Biochemist: The target is a transglycosylase SLT domain-containing protein from a marine sediment metagenome.

Target sequence: MIKEHSTANGFDWLLISAQISIESAFLPEAVSPRGAVGLMQIMPSTASWLGTNPSLLIDPEINIKLGCYYNFKIYAEIASDKALALTSITEREKLSLMLASYNSGPYRVRKLRNKYKTWNQIEPHLPTETRTYVINVTNRYSEYRRAQLVQSGKDLNIL

Starting minibinder: MSKKTEAFAKIYYKADEEAEEQGGSDLPKEILEVLKKNLEDPETKKIMEEYGLTPEDFYKLFS

This is the structural model for those sequences.
């Protein structure tokens, strides 16, 4: 289910797996003190905004599908920002903006993006929790990527 | 992110933006209605062909 919904939205499923690891530790019924629900820790209000009944958020497949769609909706706005395009923004920086938006809300990051231009200019103005989230997901994603490459090299040697 | 993924995202966002502009709402059903129209546009079809995108790729977002 992670691979299917990641691919449908154009994401590396290892990135989505890294988010799930940081958000819920892969616990499909996780509920945060603020009421974020499930594998990708989606707020009920966010689910409603995205057109999904919040009561469905404990279903692992629906939660992952919605989290992937939320990522995609955020990324699509960032990728379509003409002012950012003029700054020679990197794919890594777009990913950082997407992850920050996921954790802190897209409106907060959009406001910062309209005032500042680059990730380096925006990042100091984000909450510490959000900056930590971006680092933790990015590091976990790198760990998963390295583990995948080792496994692939091991399989090739067997042949 | 690949150039294919970026093209996919930009086509989606045009519909998202137009749905909000037209009806004040960017709910999935409103976006899908606009997207169905936009995917018939010859310039959009040219981009989709270049990157190997199909209408089904977009409809999967809403299924």
């Amino acid at each position: 289910m992670i691979k299917e919904h990641s691919t449908a939205n154009g994401f590396d499923w290892l990135l989505i797996s890294a988010q799930i690891s940081i958000e819920s530790a892969f616990l499909p019924e996780a509920v945060s003190p603020r009421g974020a629900v499930g594998l990708m820790q989606i707020m009920p209000s966010t689910a409603s905004w995205l057109g999904t009944n919040p009561s469905l958020l404990i279903d692992p497949e629906i939660n992952i599908k919605l989290g992937c769609y939320y990522n995609f909706k955020i990324y699509a706005e960032i990728a379509s920002d003409k002012a950012l395009a003029l700054t020679s923004i990197t794919e890594r920086e777009k990913l950082s903006l997407m992850l920050a938006s996921y954790n802190s809300g897209p409106y907060r990051v959009r406001k910062l993006r309209n005032k500042y231009k680059t990730w380096n200019q925006i990042e100091p103005h984000l909450p510490t929790e959000t900056r930590t989230y971006v680092i933790n997901v990015t590091n976990r994603y790198s760990e998963y990527r390295r583990a995948q490459l080792v496994q692939s090299g091991k399989d090739l040697n067997i042949l | 992110m690949s150039k294919k993924t970026e093209a996919f995202a930009k086509i989606y966002y045009k519909a998202d933006e137009e749905a909000e502009e037209q009806g004040g709402s960017d709910l999935p059903k409103e976006i899908l209605e606009v997207l169905k129209k936009n995917l018939e546009d010859p310039e959009t079809k040219k981009i989709m062909e270049e990157y190997g995108l199909t209408p089904e790729d977009f409809y999967k977002l809403f299924s």

Structural biologist: All structures and binding effects discussed here are computed, not measured.

Biochemist: The first trial is D16->E, in the binder's first helix. What does the aspartate do?

Structural biologist: It forms a salt bridge with target K73. The mutation is predicted to weaken binding sharply, leaving no reliable bound structure. Glutamate keeps the charge but adds a methylene, so the bridge may depend on aspartate's shorter reach. The starting design remains the template.

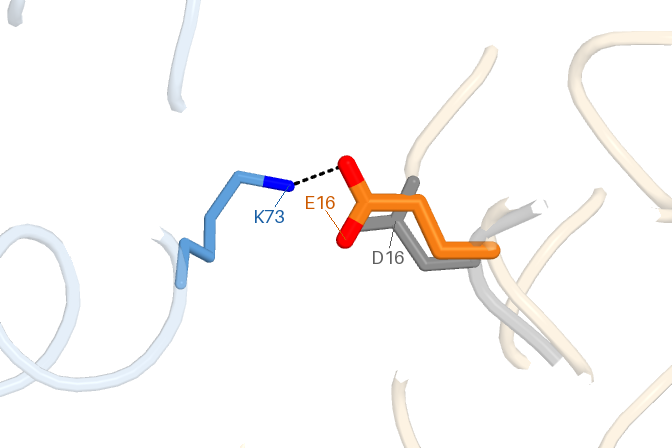
D16->E beside target K73, with the old side chain gray, the new one orange and target residues blue. Here and below, any dashes link polar atoms that lie close in one sampled model; only those that persist from model to model count as bonds in the text.

Biochemist: What about Y13->R, on the same helix?

Structural biologist: Y13 lies against target A76, E77 and S80. The variant underperforms badly in silico and cannot be placed with confidence. Arginine might seem a partner for E77, but the broad tyrosine ring probably covers this helical surface better.

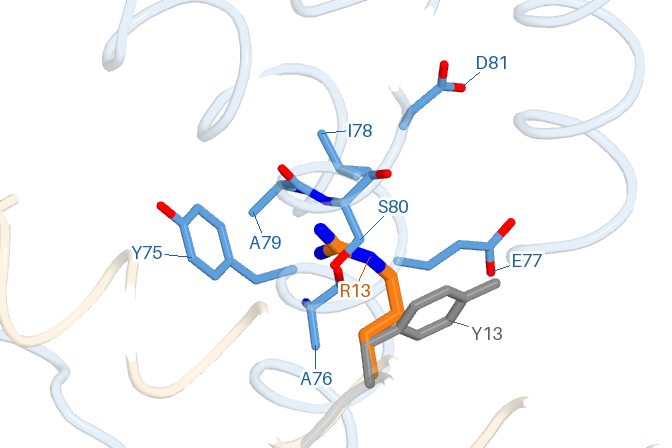
Y13->R overlaid on the template's pose, near target A76, E77 and S80.

Biochemist: And E6->P?

Structural biologist: Binder E6 pairs with target K94 while sitting near the like-charged E91. Affinity is expected to fall steeply, and no trustworthy complex emerges. Proline removes the charge and a backbone hydrogen bond donor, so either the lost bridge or a distorted first helix could be responsible.

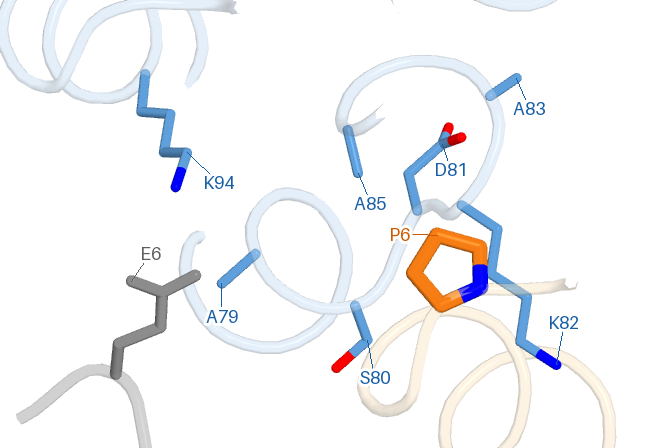
E6->P overlaid on the template's pose, near target K94 and residues including A79 and S80.

Biochemist: Suppose we take D16->K.

Structural biologist: This again replaces the partner of target K73. Predicted binding is far weaker, with the binder's placement uncertain. Two lysines would repel, and together with the glutamate result, this suggests that both charge and length matter.

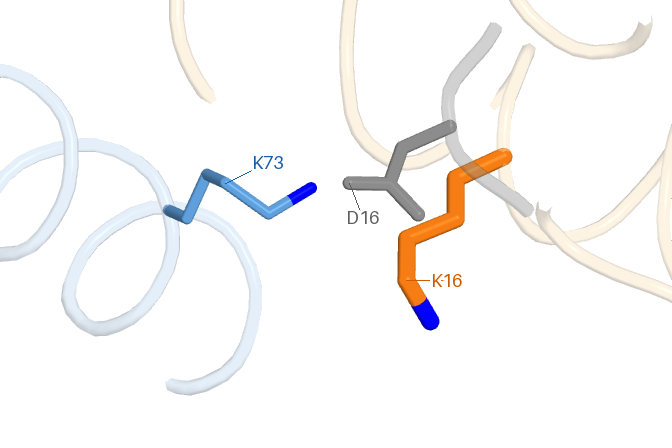
D16->K beside target K73.

Biochemist: How does Y13->G fare?

Structural biologist: It removes the ring covering target A76, E77 and S80, and is expected to reduce affinity greatly. No dependable pose remains. Glycine offers no side chain to bury and tends to loosen helices.

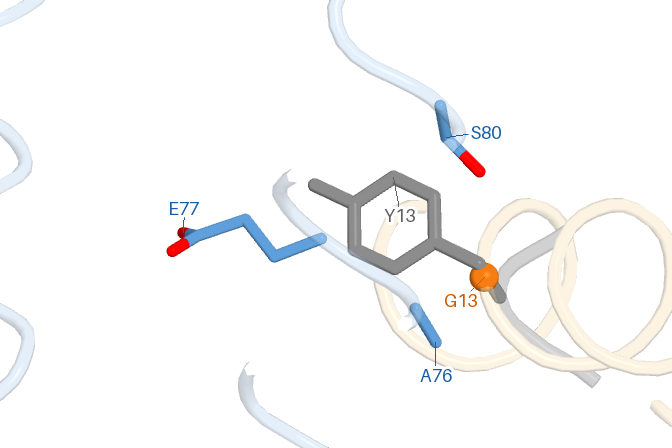
Y13->G with target A76, E77 and S80.

Biochemist: Next is A9->S, also in the first helix.

Structural biologist: The alanine nestles among target F72, Y75 and A76. Serine underperforms in silico, retaining only the A76 contact. Binder M1 leaves target F11, and E6 moves away from K94 and E91, although binder E20 now pairs with K73 and L27 meets W49. A hydroxyl probably suits this nonpolar hollow poorly, shifting the binder.

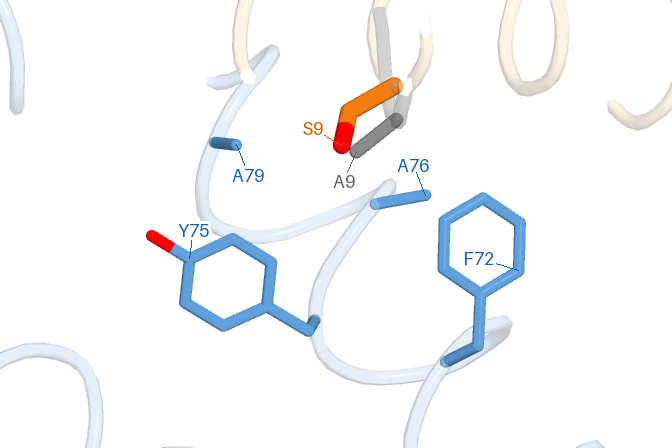
A9->S among target F72, Y75, A76 and A79.

Biochemist: What happens with L61->W, in the fourth helix?

Structural biologist: The leucine rests against target N9 and F72. The mutation is predicted to weaken binding, even though tryptophan keeps both contacts and reaches target Y69. The contacts don't explain the loss; perhaps the bulky ring fits awkwardly.

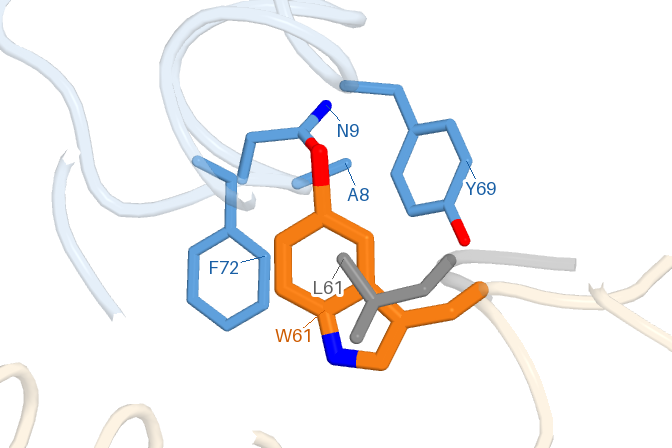
L61->W near target A8, N9, Y69 and F72.

Biochemist: Now a pair, E17->Q + P55->K.

Structural biologist: They sit in the first and fourth helices, and neither touches the target consistently. Together they are expected to enhance affinity greatly, and this variant becomes the template. The new side chains also stay clear of the target, while binder P28 gains a contact with target Y69. A more positive charge or altered helix behavior might contribute, but neither mutation can be credited alone.

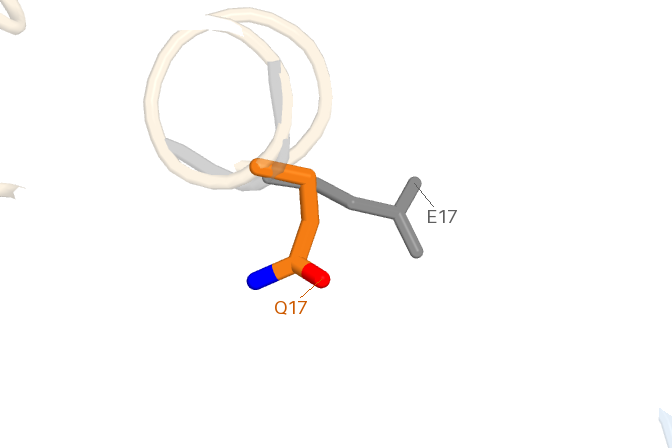
E17->Q, with no target residue near enough to draw.

Biochemist: With those carried forward, what about K10->W + Y13->V?

Structural biologist: Binder K10 only grazes target A79 and S80, while Y13 spans A76, E77 and S80. The pair falls far below the template in silico. Tryptophan touches S80, but valine reaches only A76. Binder A9 loses target F72 and Y75, though M1 gains a backbone hydrogen bond to E91. Losing the tyrosine is a plausible cause given the earlier trials, but tryptophan may share the blame.

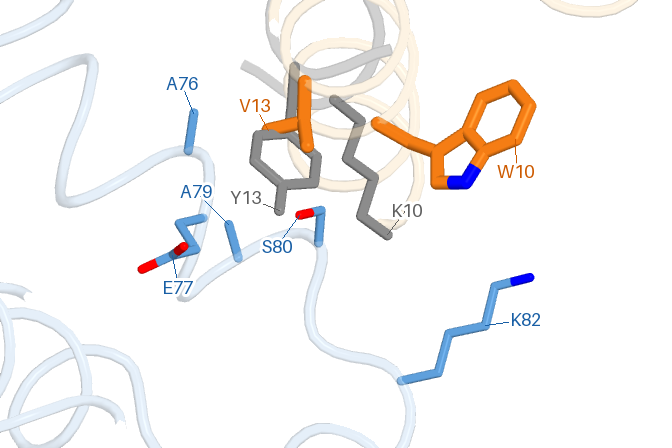
K10->W + Y13->V near target A76, E77, A79, S80 and K82.

Biochemist: And S63->Q, at the binder's C-terminus?

Structural biologist: S63 makes a backbone hydrogen bond to target K65. Predicted binding is essentially unchanged, so the template stays. Glutamine makes the same bond, as suits an interaction that needs no particular side chain.

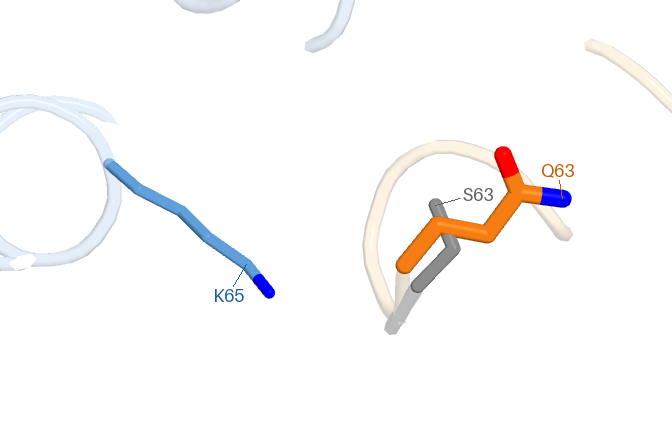
S63->Q beside target K65.

Biochemist: What does D41->K do?

Structural biologist: D41 sits in a binder loop without lasting target contact. The variant performs about like the template in silico and is not kept. Lysine finds no partner either, and extra positive charge alone seems to offer little here.

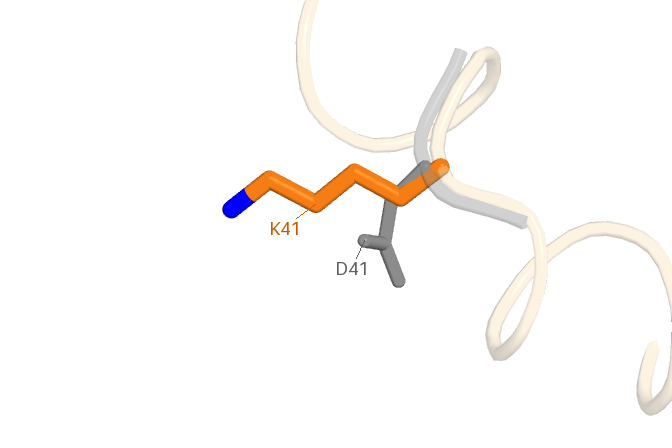
D41->K, with no target residue within drawing range.

Biochemist: Then G23->L, at the end of the first helix?

Structural biologist: The glycine has no regular contact with the target. Leucine is expected to reduce affinity. It makes no contact itself, although binder D26 gains a hydrogen bond to target W49. The contacts leave the decline unexplained, but glycine may allow a turn that leucine strains.

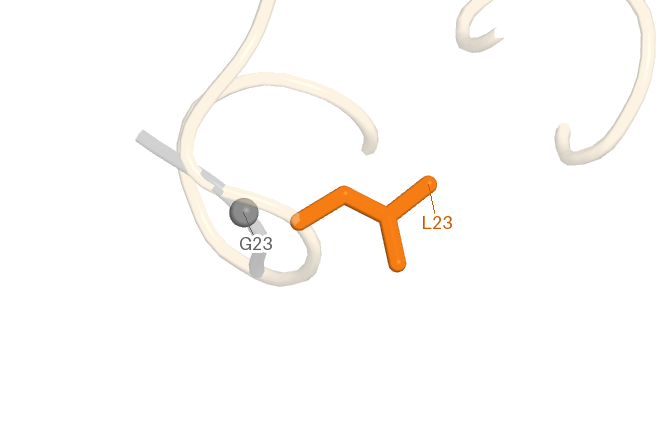
G23->L, with no target residue close enough to show.

Biochemist: How does A9->S behave on the current template?

Structural biologist: Alanine still sits among target F72, Y75 and A76, and this time the mutation is predicted to weaken binding severely. Serine again keeps only A76. Binder M1 trades target F11 for E91, and E6 loses its bridge to K94. The repeated pattern suggests that this methyl group helps seat the binder's N-terminal end.

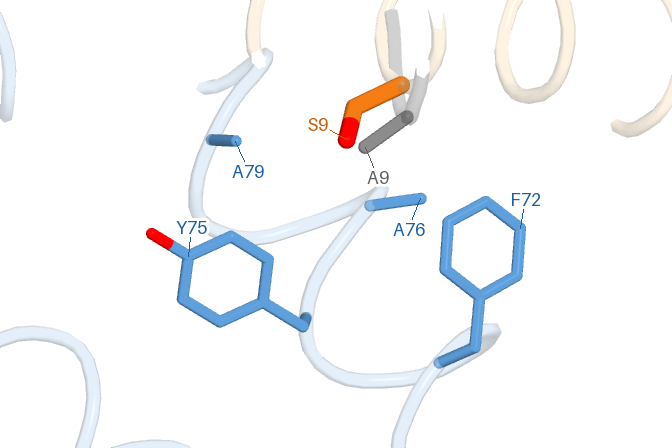
A9->S with target F72, Y75, A76 and A79.

Biochemist: What about N38->Q, in the second helix?

Structural biologist: N38 doesn't engage the target. Expected affinity hardly moves, and the template stands. Glutamine stays out of the interface too. Binder P28 loses target Y69, which suggests that this contact alone is not decisive.

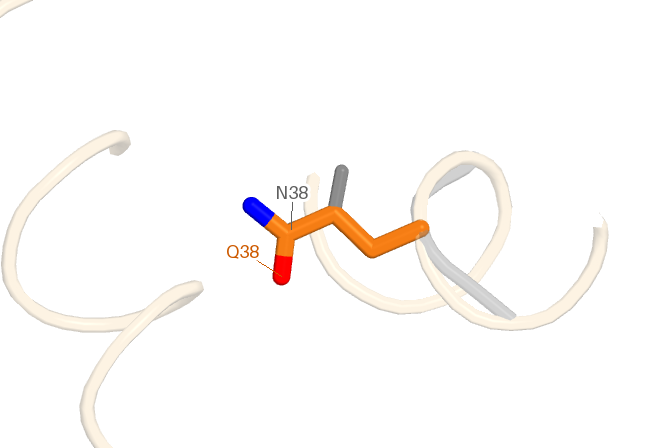
N38->Q, with no target residue nearby to draw.

Biochemist: Take D26->R + L61->F next.

Structural biologist: Binder D26, in a loop, forms another salt bridge to target K73, and L61 touches N9 and F72. The combination underperforms by a wide margin in silico. Arginine puts positive charge beside K73, while phenylalanine keeps leucine's partners. Binder F8 loses target F72, and S63 loses K65. New contacts join binder M1 to G10, F62 to F72 and, by a hydrogen bond, Y12 to K73. Repulsion and crowding around F72 are both plausible, and the trial cannot separate them.

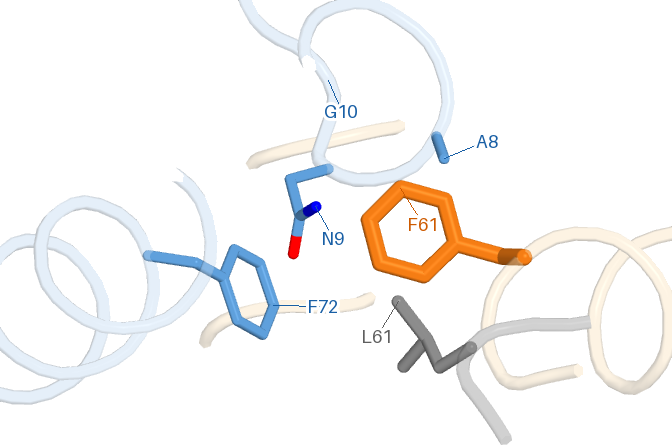
L61->F near target A8, N9, G10 and F72, with the old binder overlaid on the new pose.

Biochemist: And Y13->N + D26->W?

Structural biologist: These replace the ring over target A76, E77 and S80 and an acidic partner of K73. A large loss of affinity is predicted, with no credible bound arrangement. Asparagine likely covers too little surface, and tryptophan cannot form a salt bridge; either could matter.

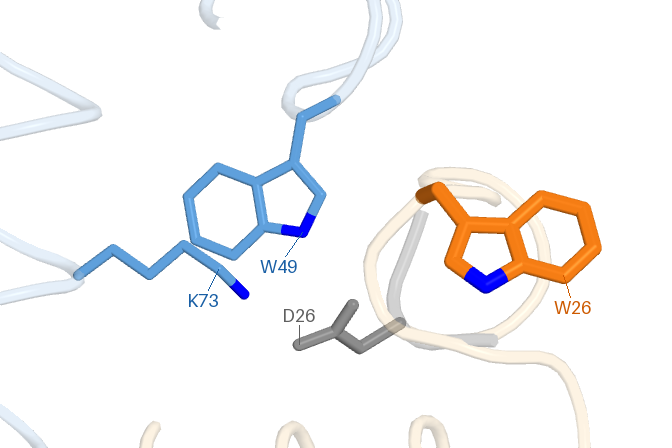
D26->W overlaid on the template's pose, near target W49 and K73.

Biochemist: What does Y13->R give on this template?

Structural biologist: The tyrosine has the same neighbors, target A76, E77 and S80. Arginine is again predicted to weaken binding drastically, and the pose is unresolved. The mutations at 17 and 55 apparently cannot compensate for the missing ring.

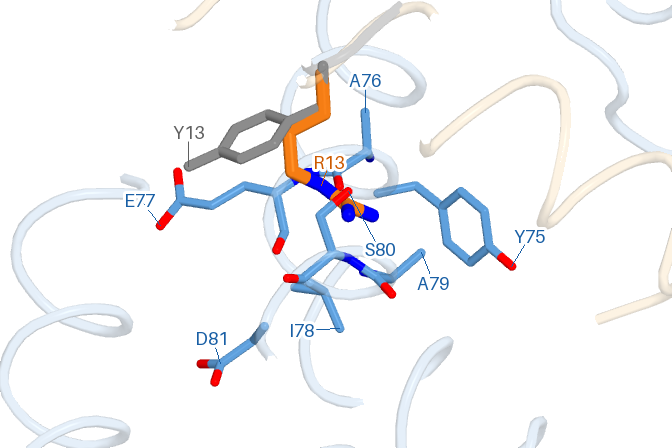
Y13->R overlaid on the template's pose, along target residues Y75 to D81.

Biochemist: Now K10->R + P28->V.

Structural biologist: Binder K10 brushes target A79 and S80, and P28, starting the second helix, contacts L50 and Y69. The pair is expected to reduce affinity. Arginine hydrogen-bonds to the A79 backbone and touches S80, while valine keeps only L50. Binder L27 meets target W49, but D26 loses its bridge to K73. Proline may hold the preceding loop in position, though its effect isn't isolated.

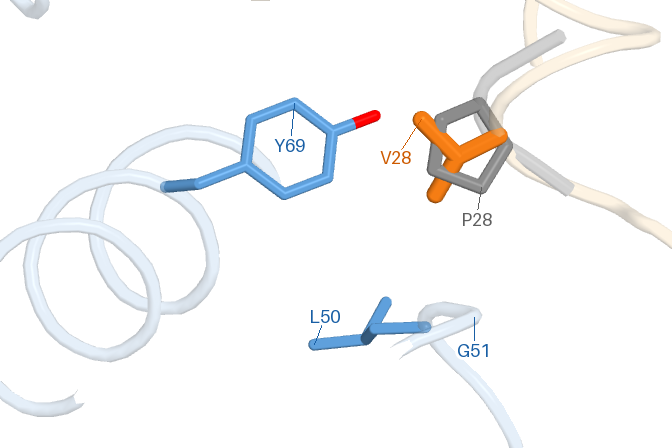
P28->V near target L50, G51 and Y69.

Biochemist: What about F8->M, in the first helix?

Structural biologist: Binder F8 leans against target F72. Methionine outperforms it in silico and is kept. It touches the same residue, so the contacts give no clear explanation, but a flexible nonpolar chain may fit against that ring more comfortably.

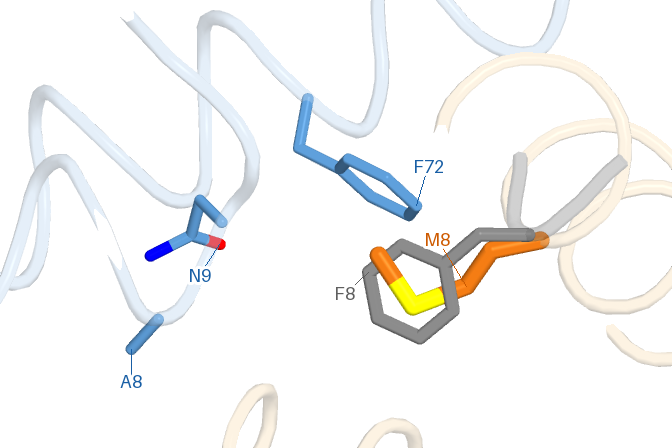
F8->M near target A8, N9 and F72.

Biochemist: Which design is best overall?

Structural biologist: The one carrying F8->M + E17->Q + P55->K. It is predicted to bind far more strongly than the starting design, with a confidently modelled interface.

Final sequence: MSKKTEAMAKIYYKADQEAEEQGGSDLPKEILEVLKKNLEDPETKKIMEEYGLTKEDFYKLFS

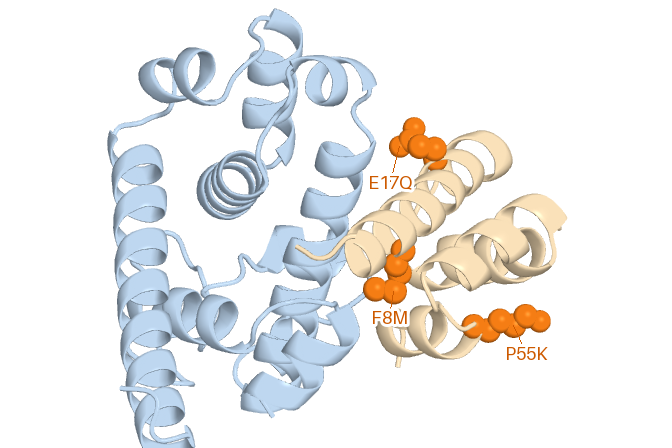
The final complex, with the target pale blue, the binder pale orange and the mutated side chains as orange spheres.

Biochemist: So what does this target want from a binder?

Structural biologist: The predictions favor a helix laid along the target's F72 to S80 stretch. That takes flexible, nonpolar methionine at binder position 8, small nonpolar alanine at 9, and tyrosine's broad ring at 13. Binder Y12, never varied, contacts target Y69, F72, K73 and A76. Aspartates at binder positions 16 and 26 pair with target K73, and E6 pairs with K94. Around this core, binder M1 meets target F11 and Y75, P28 meets L50, and L61 meets N9 and F72. Glutamine at 17 with lysine at 55 is favored as a pair, while positions 38, 41 and 63 tolerate the mutations tried.

The predictions argue against positive charge facing target K73, a longer acid at binder position 16, a hydroxyl at 9, and small or charged replacements at 13. They also disfavor proline at 6, leucine at 23 and tryptophan at 61, where touching more of the target still lowers computed affinity.